Nanobody edits against a Vulcanisaeta MIP18 family-like protein

The target is a MIP18 family-like domain-containing protein from an unclassified Vulcanisaeta, and the sequence used may be one domain of it. The site is a helical surface that mixes charged and hydrophobic side chains. The binder is a 126-residue nanobody (VHH). All structures and binding effects here are computational predictions, with no experimental measurements behind them.

Target sequence: MIHENAKGDTNDEINFITNISNNDIIKKLIAIFRAINDPEIPINIYDLGLIYEVSLINNELRIKMTLTAVGCPYWNQIFDEMKKNIINALGNILNINNINIELIIDPPWTPIRMTKYGREMYKTLYGFDPAEQWLKERNEFEEEQEEI

Starting nanobody: QVQLVESGGGLVQAGGSLRLSCAASGRTSDLLYMGWFRQAPGKEREIVGAIVTVVGKTYYADSVRGRVTISRDYAQNTVYLQMNSLKPEDTAVYYCAASDDDPRGGFNRPENADYWGQGTQVTVSS

This is the structural model for those sequences.
């Protein structure tokens, strides 16, 4: 189950870069992303922190994102579903005439990008907080380098 | 502001079907989630299912999975709960609920709903 948090604690948890300042638009975008799961981890793409950037430029919505399985054959289906959902919900509101989704491999995704809810969902499924585990392993690696 | 009005409750025999309606009025364009909760006598209010309004994706509690369907009439801002294969355990007051905020714990918790209907009684007799 997801965190039992107080309602209304929203803007401090936007985990992507954006030039869109309208909170109602951002909330709709997040709801759209939360409806789409990563093909390998059954957690939505927003709470996994897979969305890096959303920009509206010259009536084109530009999304930079990754997936946890870059070689996954389902990329096109996920992107097509996302485009369809965005156009249906926001196309007229934002006067969007095109959506460009760019798959980003660098910088590589890390679990630190997950939202608090994403980390809790992961912990429920797999028994540990992936961001804490990742930080622990990075710190151990850095300590080994310093001893040389 | 959003007002929610449920209808369609009543008495039904076990194994039967019932369709609940929730009509939304007011500032409905900002709604992100709509759904159904139920409360049996002496029990806490629990999620039955929900729909993400902007995309139409539906979610259901395990206790009703495979027996209920949520659908939406976008033109009339109405959400339906179709319940099939009803059991006496489904006897409860059913509440429509909605949220126009980004719920941090998911919509499945009553504290994350912004708006509530007055409820409609469903009674399933054996």

Numbering runs sequentially along each chain and does not follow an antibody scheme. In the starting model, binder L32 in CDR1 rests against target K27 and K28, while binder D30 lies near the like-charged target D24. In CDR2, binder V54 meets target K28, binder V55 meets target I32 and N85, and binder K57 lies against target A35 and hydrogen-bonds to its backbone. In CDR3, binder D101, D102 and D114 form salt bridges with target K27, R34 and K7, respectively.

Every edit is to the binder. Each mutant is built from, and compared with, the working design, meaning the best design so far.

Mutant 1. I'd call Y33->R with G105->K a loser, by a wide margin, for predicted binding to the target. In the working design, Y33 in CDR1 grazes target A31 and R34, and G105 in CDR3 grazes target Y117. The mutant has no reliable pose, so its new contacts are unknown. Both edits add positive charge facing a site already rich in lysine and arginine, which makes repulsion plausible, although losing the aromatic ring may also matter. Neither edit is kept.

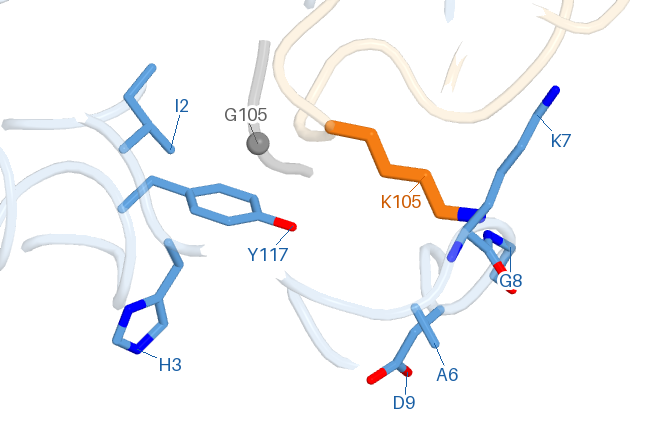
G105->K, with the mutant laid onto the earlier pose, showing the old side chain in gray, the new one in orange and target residues, including K7, D9 and Y117, in blue. Only one of the repeated predictions is pictured each time, with dashes for its possible hydrogen bonds; only those that persist from model to model count as bonds in the text.

Mutant 2. Should N108->R be made, recognition of the target is predicted to continue essentially unaltered. N108 in CDR3 has no consistent target contact, and the longer arginine only brushes target Y117. This position seems peripheral enough to accept a positive charge without profiting from it. The working design keeps N108.

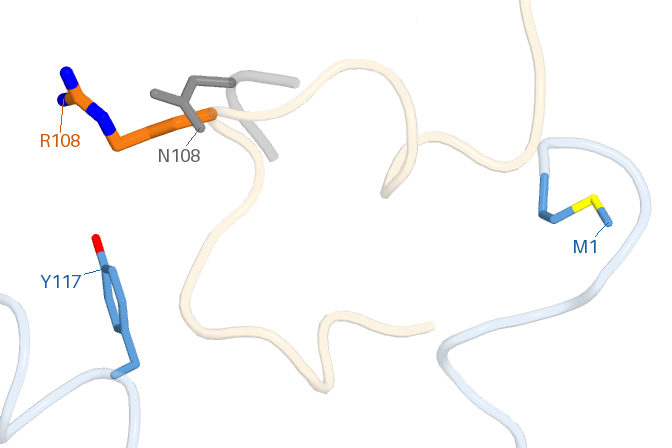
N108->R, shown with target M1 and Y117.

Mutant 3. Once D101->G and R104->M are made, the binder is expected to grip the target more loosely than the working design does. Before these CDR3 edits, D101 lies against target K7 and pairs with target K27, while R104 skims target N5, A6, D9, T10 and Y117. The mutant cannot be placed with confidence. Glycine removes the carboxylate that serves K27 and makes the loop more flexible, a likely cost, though the methionine's share cannot be separated. Both edits are dropped.

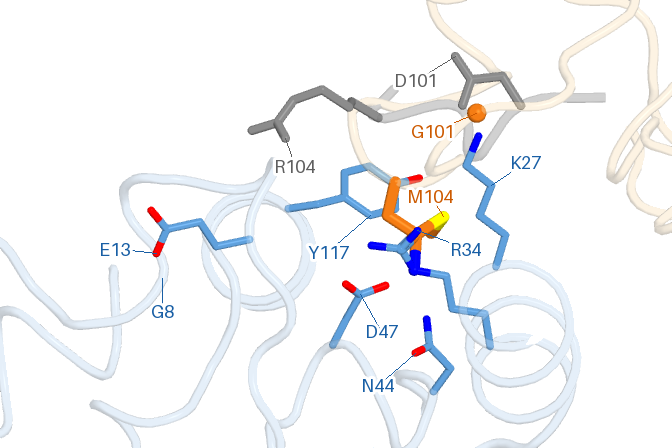
R104->M and D101->G, with target residues including K27, R34 and Y117.

Mutant 4. Relative to the working design, the combination of D102->G, G105->L and R109->L weakens the predicted association with the target. Within CDR3, position 102 loses its salt bridge to target R34 and makes no lasting contact as glycine. L105 turns a glancing touch on target Y117 into real packing, and position 109 has no stable contact either way. Stripping the side chain from 102 may cost more than the leucine recovers. The working design stands.

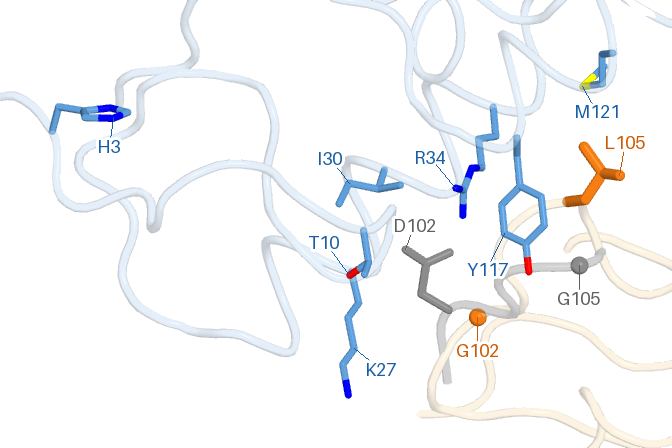
G105->L and D102->G, with target residues including K27, I30, R34 and Y117.

Mutant 5. Change: D100->F. Predicted effect on the binder's hold on the target: looser. D100 in CDR3 makes only marginal contact with target K27, and the mutant yields no dependable pose. So faint a contact does not explain the loss by itself. The aspartate may help through its charge near a basic surface, or the bulky ring may distort the loop. D100 stays.

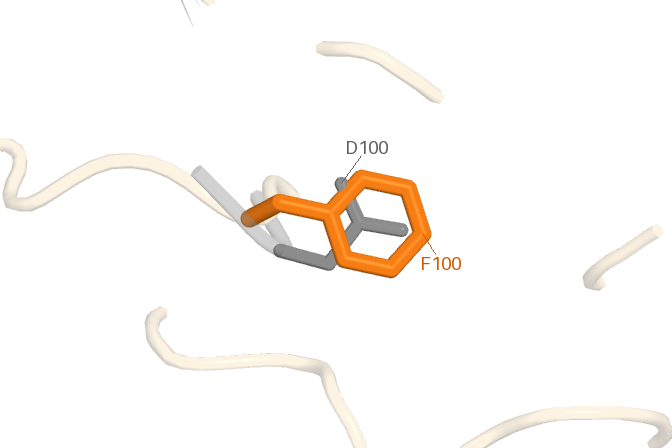
D100->F, with no target residue close enough to be drawn.

Mutant 6. I'd call the set V54->Y, S99->Y and R104->M a heavy loser for modelled binding. Beforehand, V54 in CDR2 sits against target K28, S99 in CDR3 just reaches target K7, and R104 has only its light contacts. No trustworthy pose emerges afterward. Putting tyrosines in place of small side chains could crowd the interface or the loops themselves, but no single edit can be blamed. None is carried forward.

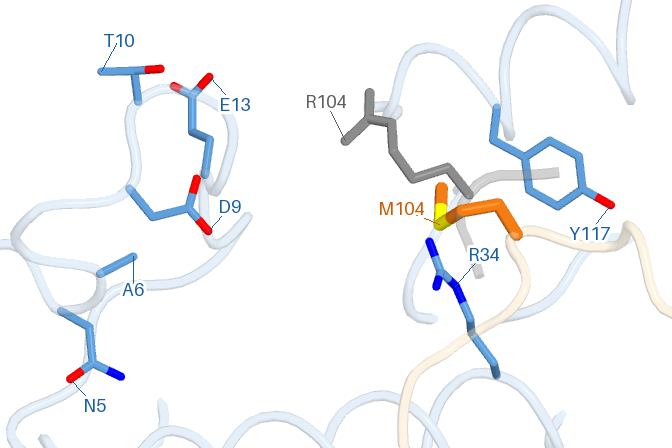
R104->M, with target residues including D9, E13, R34 and Y117.

Mutant 7. Should G105->D and G106->V be made, computed recognition of the target stays about the same. Position 105 gives up its faint touch on target Y117, and position 106 has no regular contact before or after. These CDR3 glycines apparently tolerate side chains, but the new ones find nothing to engage. The working design retains both glycines.

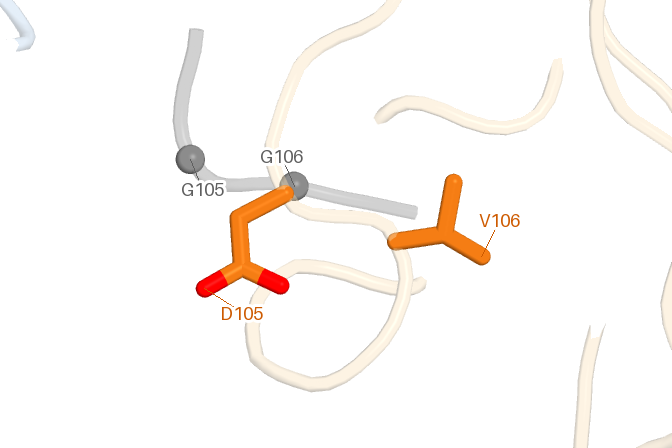
G105->D and G106->V, with the old binder laid onto the new pose and no target residue near enough to be drawn.

Mutant 8. Once S99->D and D101->R are made, the predicted grip is looser than that of the working design. S99 only grazes target K7, whereas D101 rests on that lysine and forms a salt bridge with target K27. The mutant's placement is too uncertain to read contacts from. Arginine at 101 would present a positive charge to those lysines, and I infer that an acid at 99 does not make up for it. Both edits are set aside.

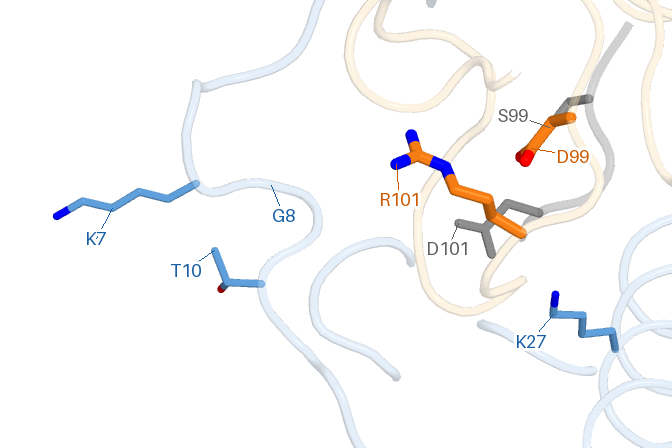
D101->R and S99->D, with target K7, G8, T10 and K27.

Mutant 9. Relative to the working design, Y33->I, N108->V and A113->Y together greatly weaken the modelled association. The original residues have little direct contact: Y33 brushes target A31 and R34, A113 in CDR3 brushes target K7, and N108 has no settled partner. With no credible pose for the mutant, the contacts leave the size of the loss unexplained. This mutant and mutant 1 both replace Y33, which hints at a structural role for the ring, but both carry other edits. Nothing is kept.

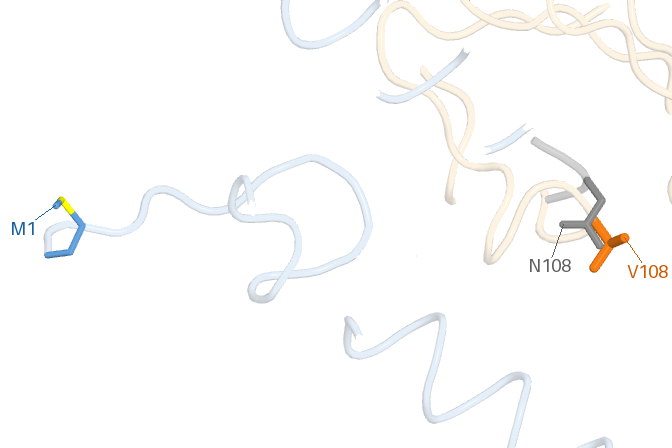
N108->V, shown with target M1.

Mutant 10. Change: L32->I, V54->I and R109->Y. Expected effect on the binder's hold: looser. In CDR1, binder I32 preserves the leucine's contacts with target K27 and K28. In CDR2, I54 still meets target K28 and also reaches target I32 and A89, while Y109 in CDR3 picks up target I2. The added packing does not account for the outcome, and shows that touching more of the target need not mean a better fit. The working design is unchanged.

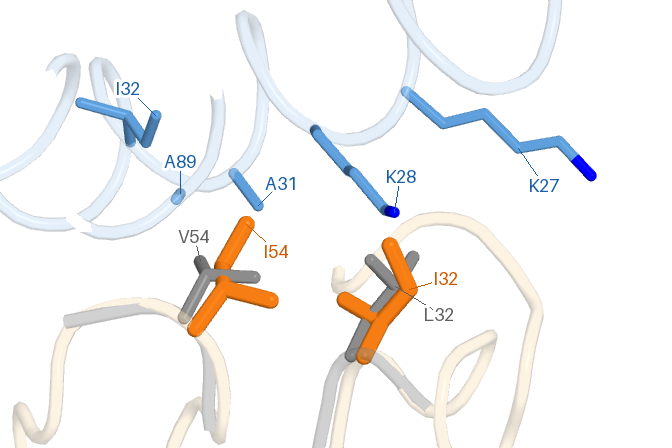
V54->I and L32->I, with target K27, K28, A31, I32 and A89.

Mutant 11. I'd call G105->V with G106->P neutral for predicted binding. Where the glycines had little or no contact, V105 now lies against target K7 and makes a backbone hydrogen bond to target R34, and P106 rests on target Y117. Nearby, binder P103 gains packing against target K27 and I30 and its own backbone hydrogen bond to R34. In exchange, binder D101 loses its packing on K7 and binder D102 loses its salt bridge to R34. Gains and losses appear to cancel, and the edits are not adopted.

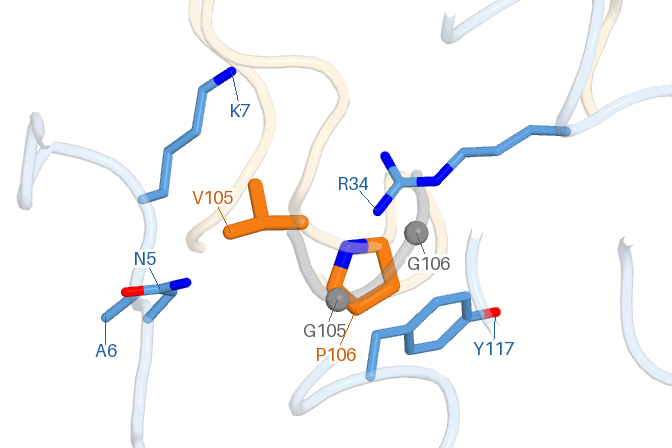
G105->V and G106->P, with the old binder laid onto the new pose and target residues including K7, R34 and Y117.

Mutant 12. Should R104->P and F107->L be made, recognition of the target is predicted to improve. The scattered light contacts of R104 give way to P104 seated against target Y117. The pose shifts, and binder D102 gains packing against target I30. Position 107, also in CDR3, has no persistent contact as either residue. Proline suits an aromatic face, restrains the loop and here removes a positive charge, so it is the easier edit to rationalize, but an indirect contribution from L107 remains possible. Both edits enter the working design.

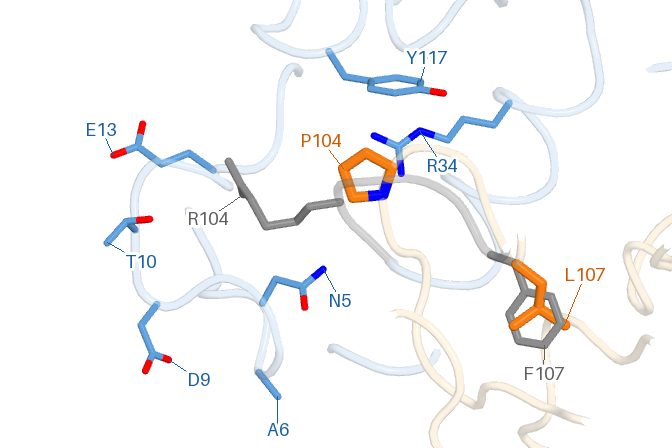
R104->P and F107->L, with target residues including D9, T10, R34 and Y117.

Mutant 13. Once S99->D and D101->E are made, the binder is expected to hold the target more loosely than the updated working design does. Position 99 has no consistent contact in either form. E101 lies against target K27 but lacks the aspartate's salt bridge to it and its packing on target K7. Binder D102 also loses its contact with target I30. Since glutamate keeps the charge and adds a methylene, the exact reach of the carboxylate may matter, though D99 could contribute to the loss. Neither edit is retained.

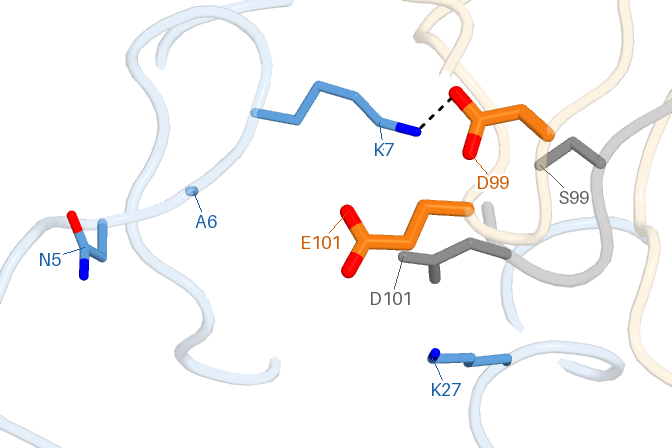
D101->E and S99->D, with target N5, A6, K7 and K27.

Mutant 14. Relative to the working design, V55->D sharply weakens the predicted association. V55 in CDR2 nestles against target I32 and N85, and the mutant has no convincing pose. Aspartate is close to valine in size, so the likely cause is chemical: a carboxylate would have to shed water to sit against an isoleucine that offers it no compensation. Here the loss traces to a single edit. V55 stays.

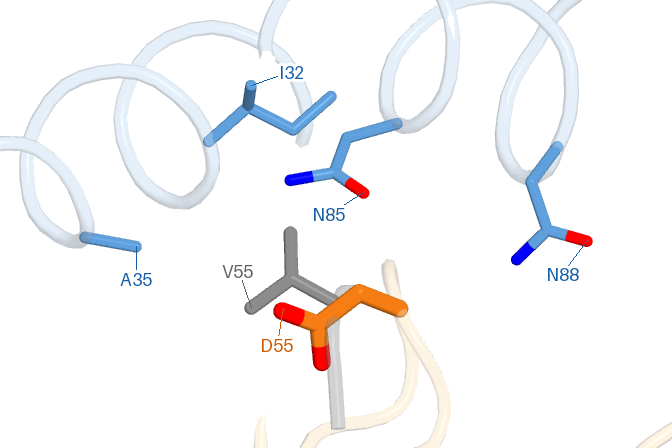
V55->D, with target I32, A35, N85 and N88.

Mutant 15. Change: P104->E and N112->D. Computed effect on the binder's hold: looser. E104 still rests on target Y117, as the proline does, but brings its negative charge near target E120. Position 112 in CDR3 only skims target K7 before and after. Repulsion from E120 and loss of the proline's rigidity are both plausible costs, suggesting that acids do not suit every part of this surface. Both edits are discarded.

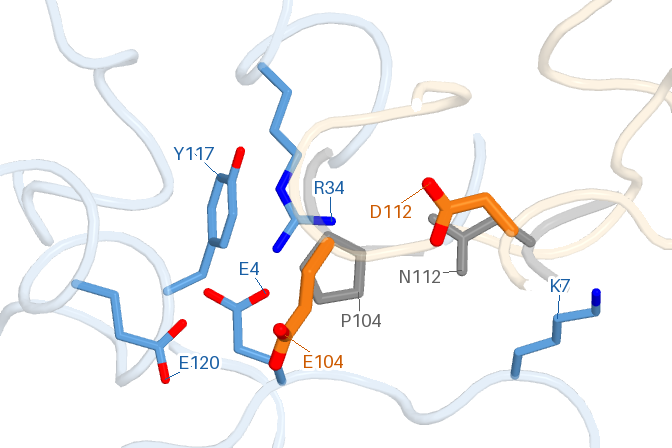
P104->E and N112->D, with target residues including K7, Y117 and E120.

Mutant 16. I'd call P103->L a winner for predicted binding. This CDR3 position makes only slight contact with target R34, whether proline or leucine. The gains appear at its neighbours, where binder D102 now packs against target K27 and binder P104 against target R34. The benefit therefore looks indirect, perhaps a small adjustment in how the loop lies on the helix. L103 joins the working design.

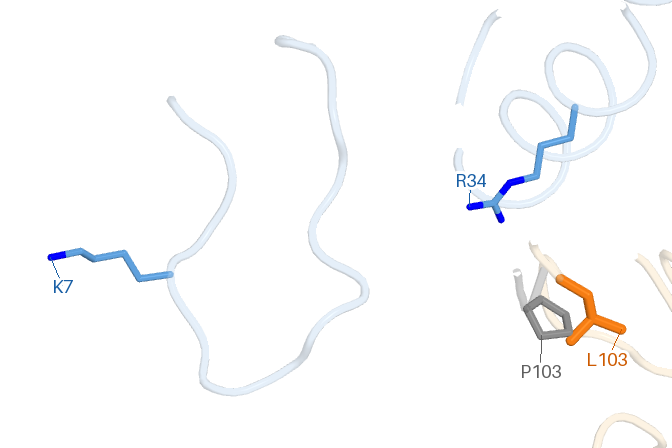
P103->L, shown with target K7 and R34.

Mutant 17. Should M34->L, D102->T and L103->P be made, modelled recognition of the target improves. T102 keeps the aspartate's packing against target K27 and I30, and trades the salt bridge with target R34 for a backbone hydrogen bond to it. Position 103, back to proline, still just grazes R34, and binder P104 loses its packing on that arginine. Binder position 34 in CDR1 has no stable contact either way. Threonine's methyl group may suit the nonpolar surface around target I30, and the better residue at 103 may depend on its neighbour, but the edits are not tested apart. All three are carried forward.

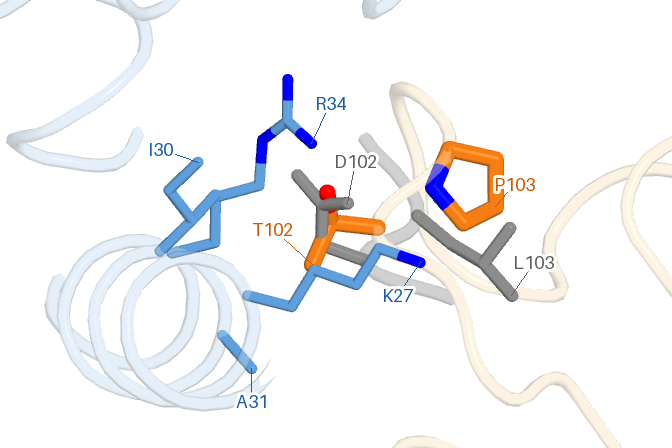
D102->T and L103->P, with target K27, I30, A31 and R34.

Mutant 17 is the best design overall. It is predicted to bind far better than the starting nanobody, and its interface is modelled with confidence. Its net edits are M34->L, D102->T, R104->P and F107->L.

Final sequence: QVQLVESGGGLVQAGGSLRLSCAASGRTSDLLYLGWFRQAPGKEREIVGAIVTVVGKTYYADSVRGRVTISRDYAQNTVYLQMNSLKPEDTAVYYCAASDDTPPGGLNRPENADYWGQGTQVTVSS

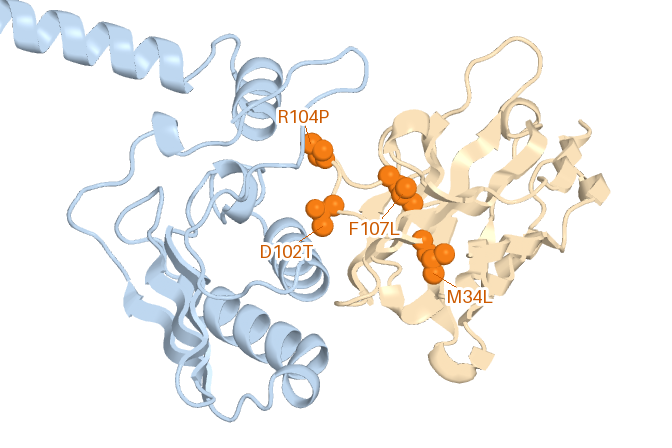
The whole final complex, with the target in pale blue, the binder in pale orange and the side chains that differ from the start as orange spheres.

The predictions favor a binder that lays compact hydrophobic side chains across the target's helices. Binder L32 covers target K27 and K28, binder V54 meets target K28, I32 and A89, and binder V55 meets target I32 and N85, with V55 the best supported by an isolated edit. Binder K57 adds a hydrogen bond to the backbone of target A35, and binder D30 remains near the like-charged target D24, but neither position is tested.

In CDR3, the predictions favor aspartate at 100, aspartate at 101 to pair with target K27, and a small side chain such as threonine at 102 to fit against target K27 and I30. A salt bridge to target R34 appears dispensable when a backbone hydrogen bond takes its place. Target Y117 is served by proline at binder 104 and a hydrogen bond from binder N108.

The models disfavor an acid at binder 55 and phenylalanine at 100. Less certainly, because the edits come in groups, they disfavor replacing Y33 or D101, enlarging V54, reducing 102 to glycine, and placing an acid at 104 near target E120. New contacts at the rim offer little predicted benefit when they come at the expense of those on the central helix.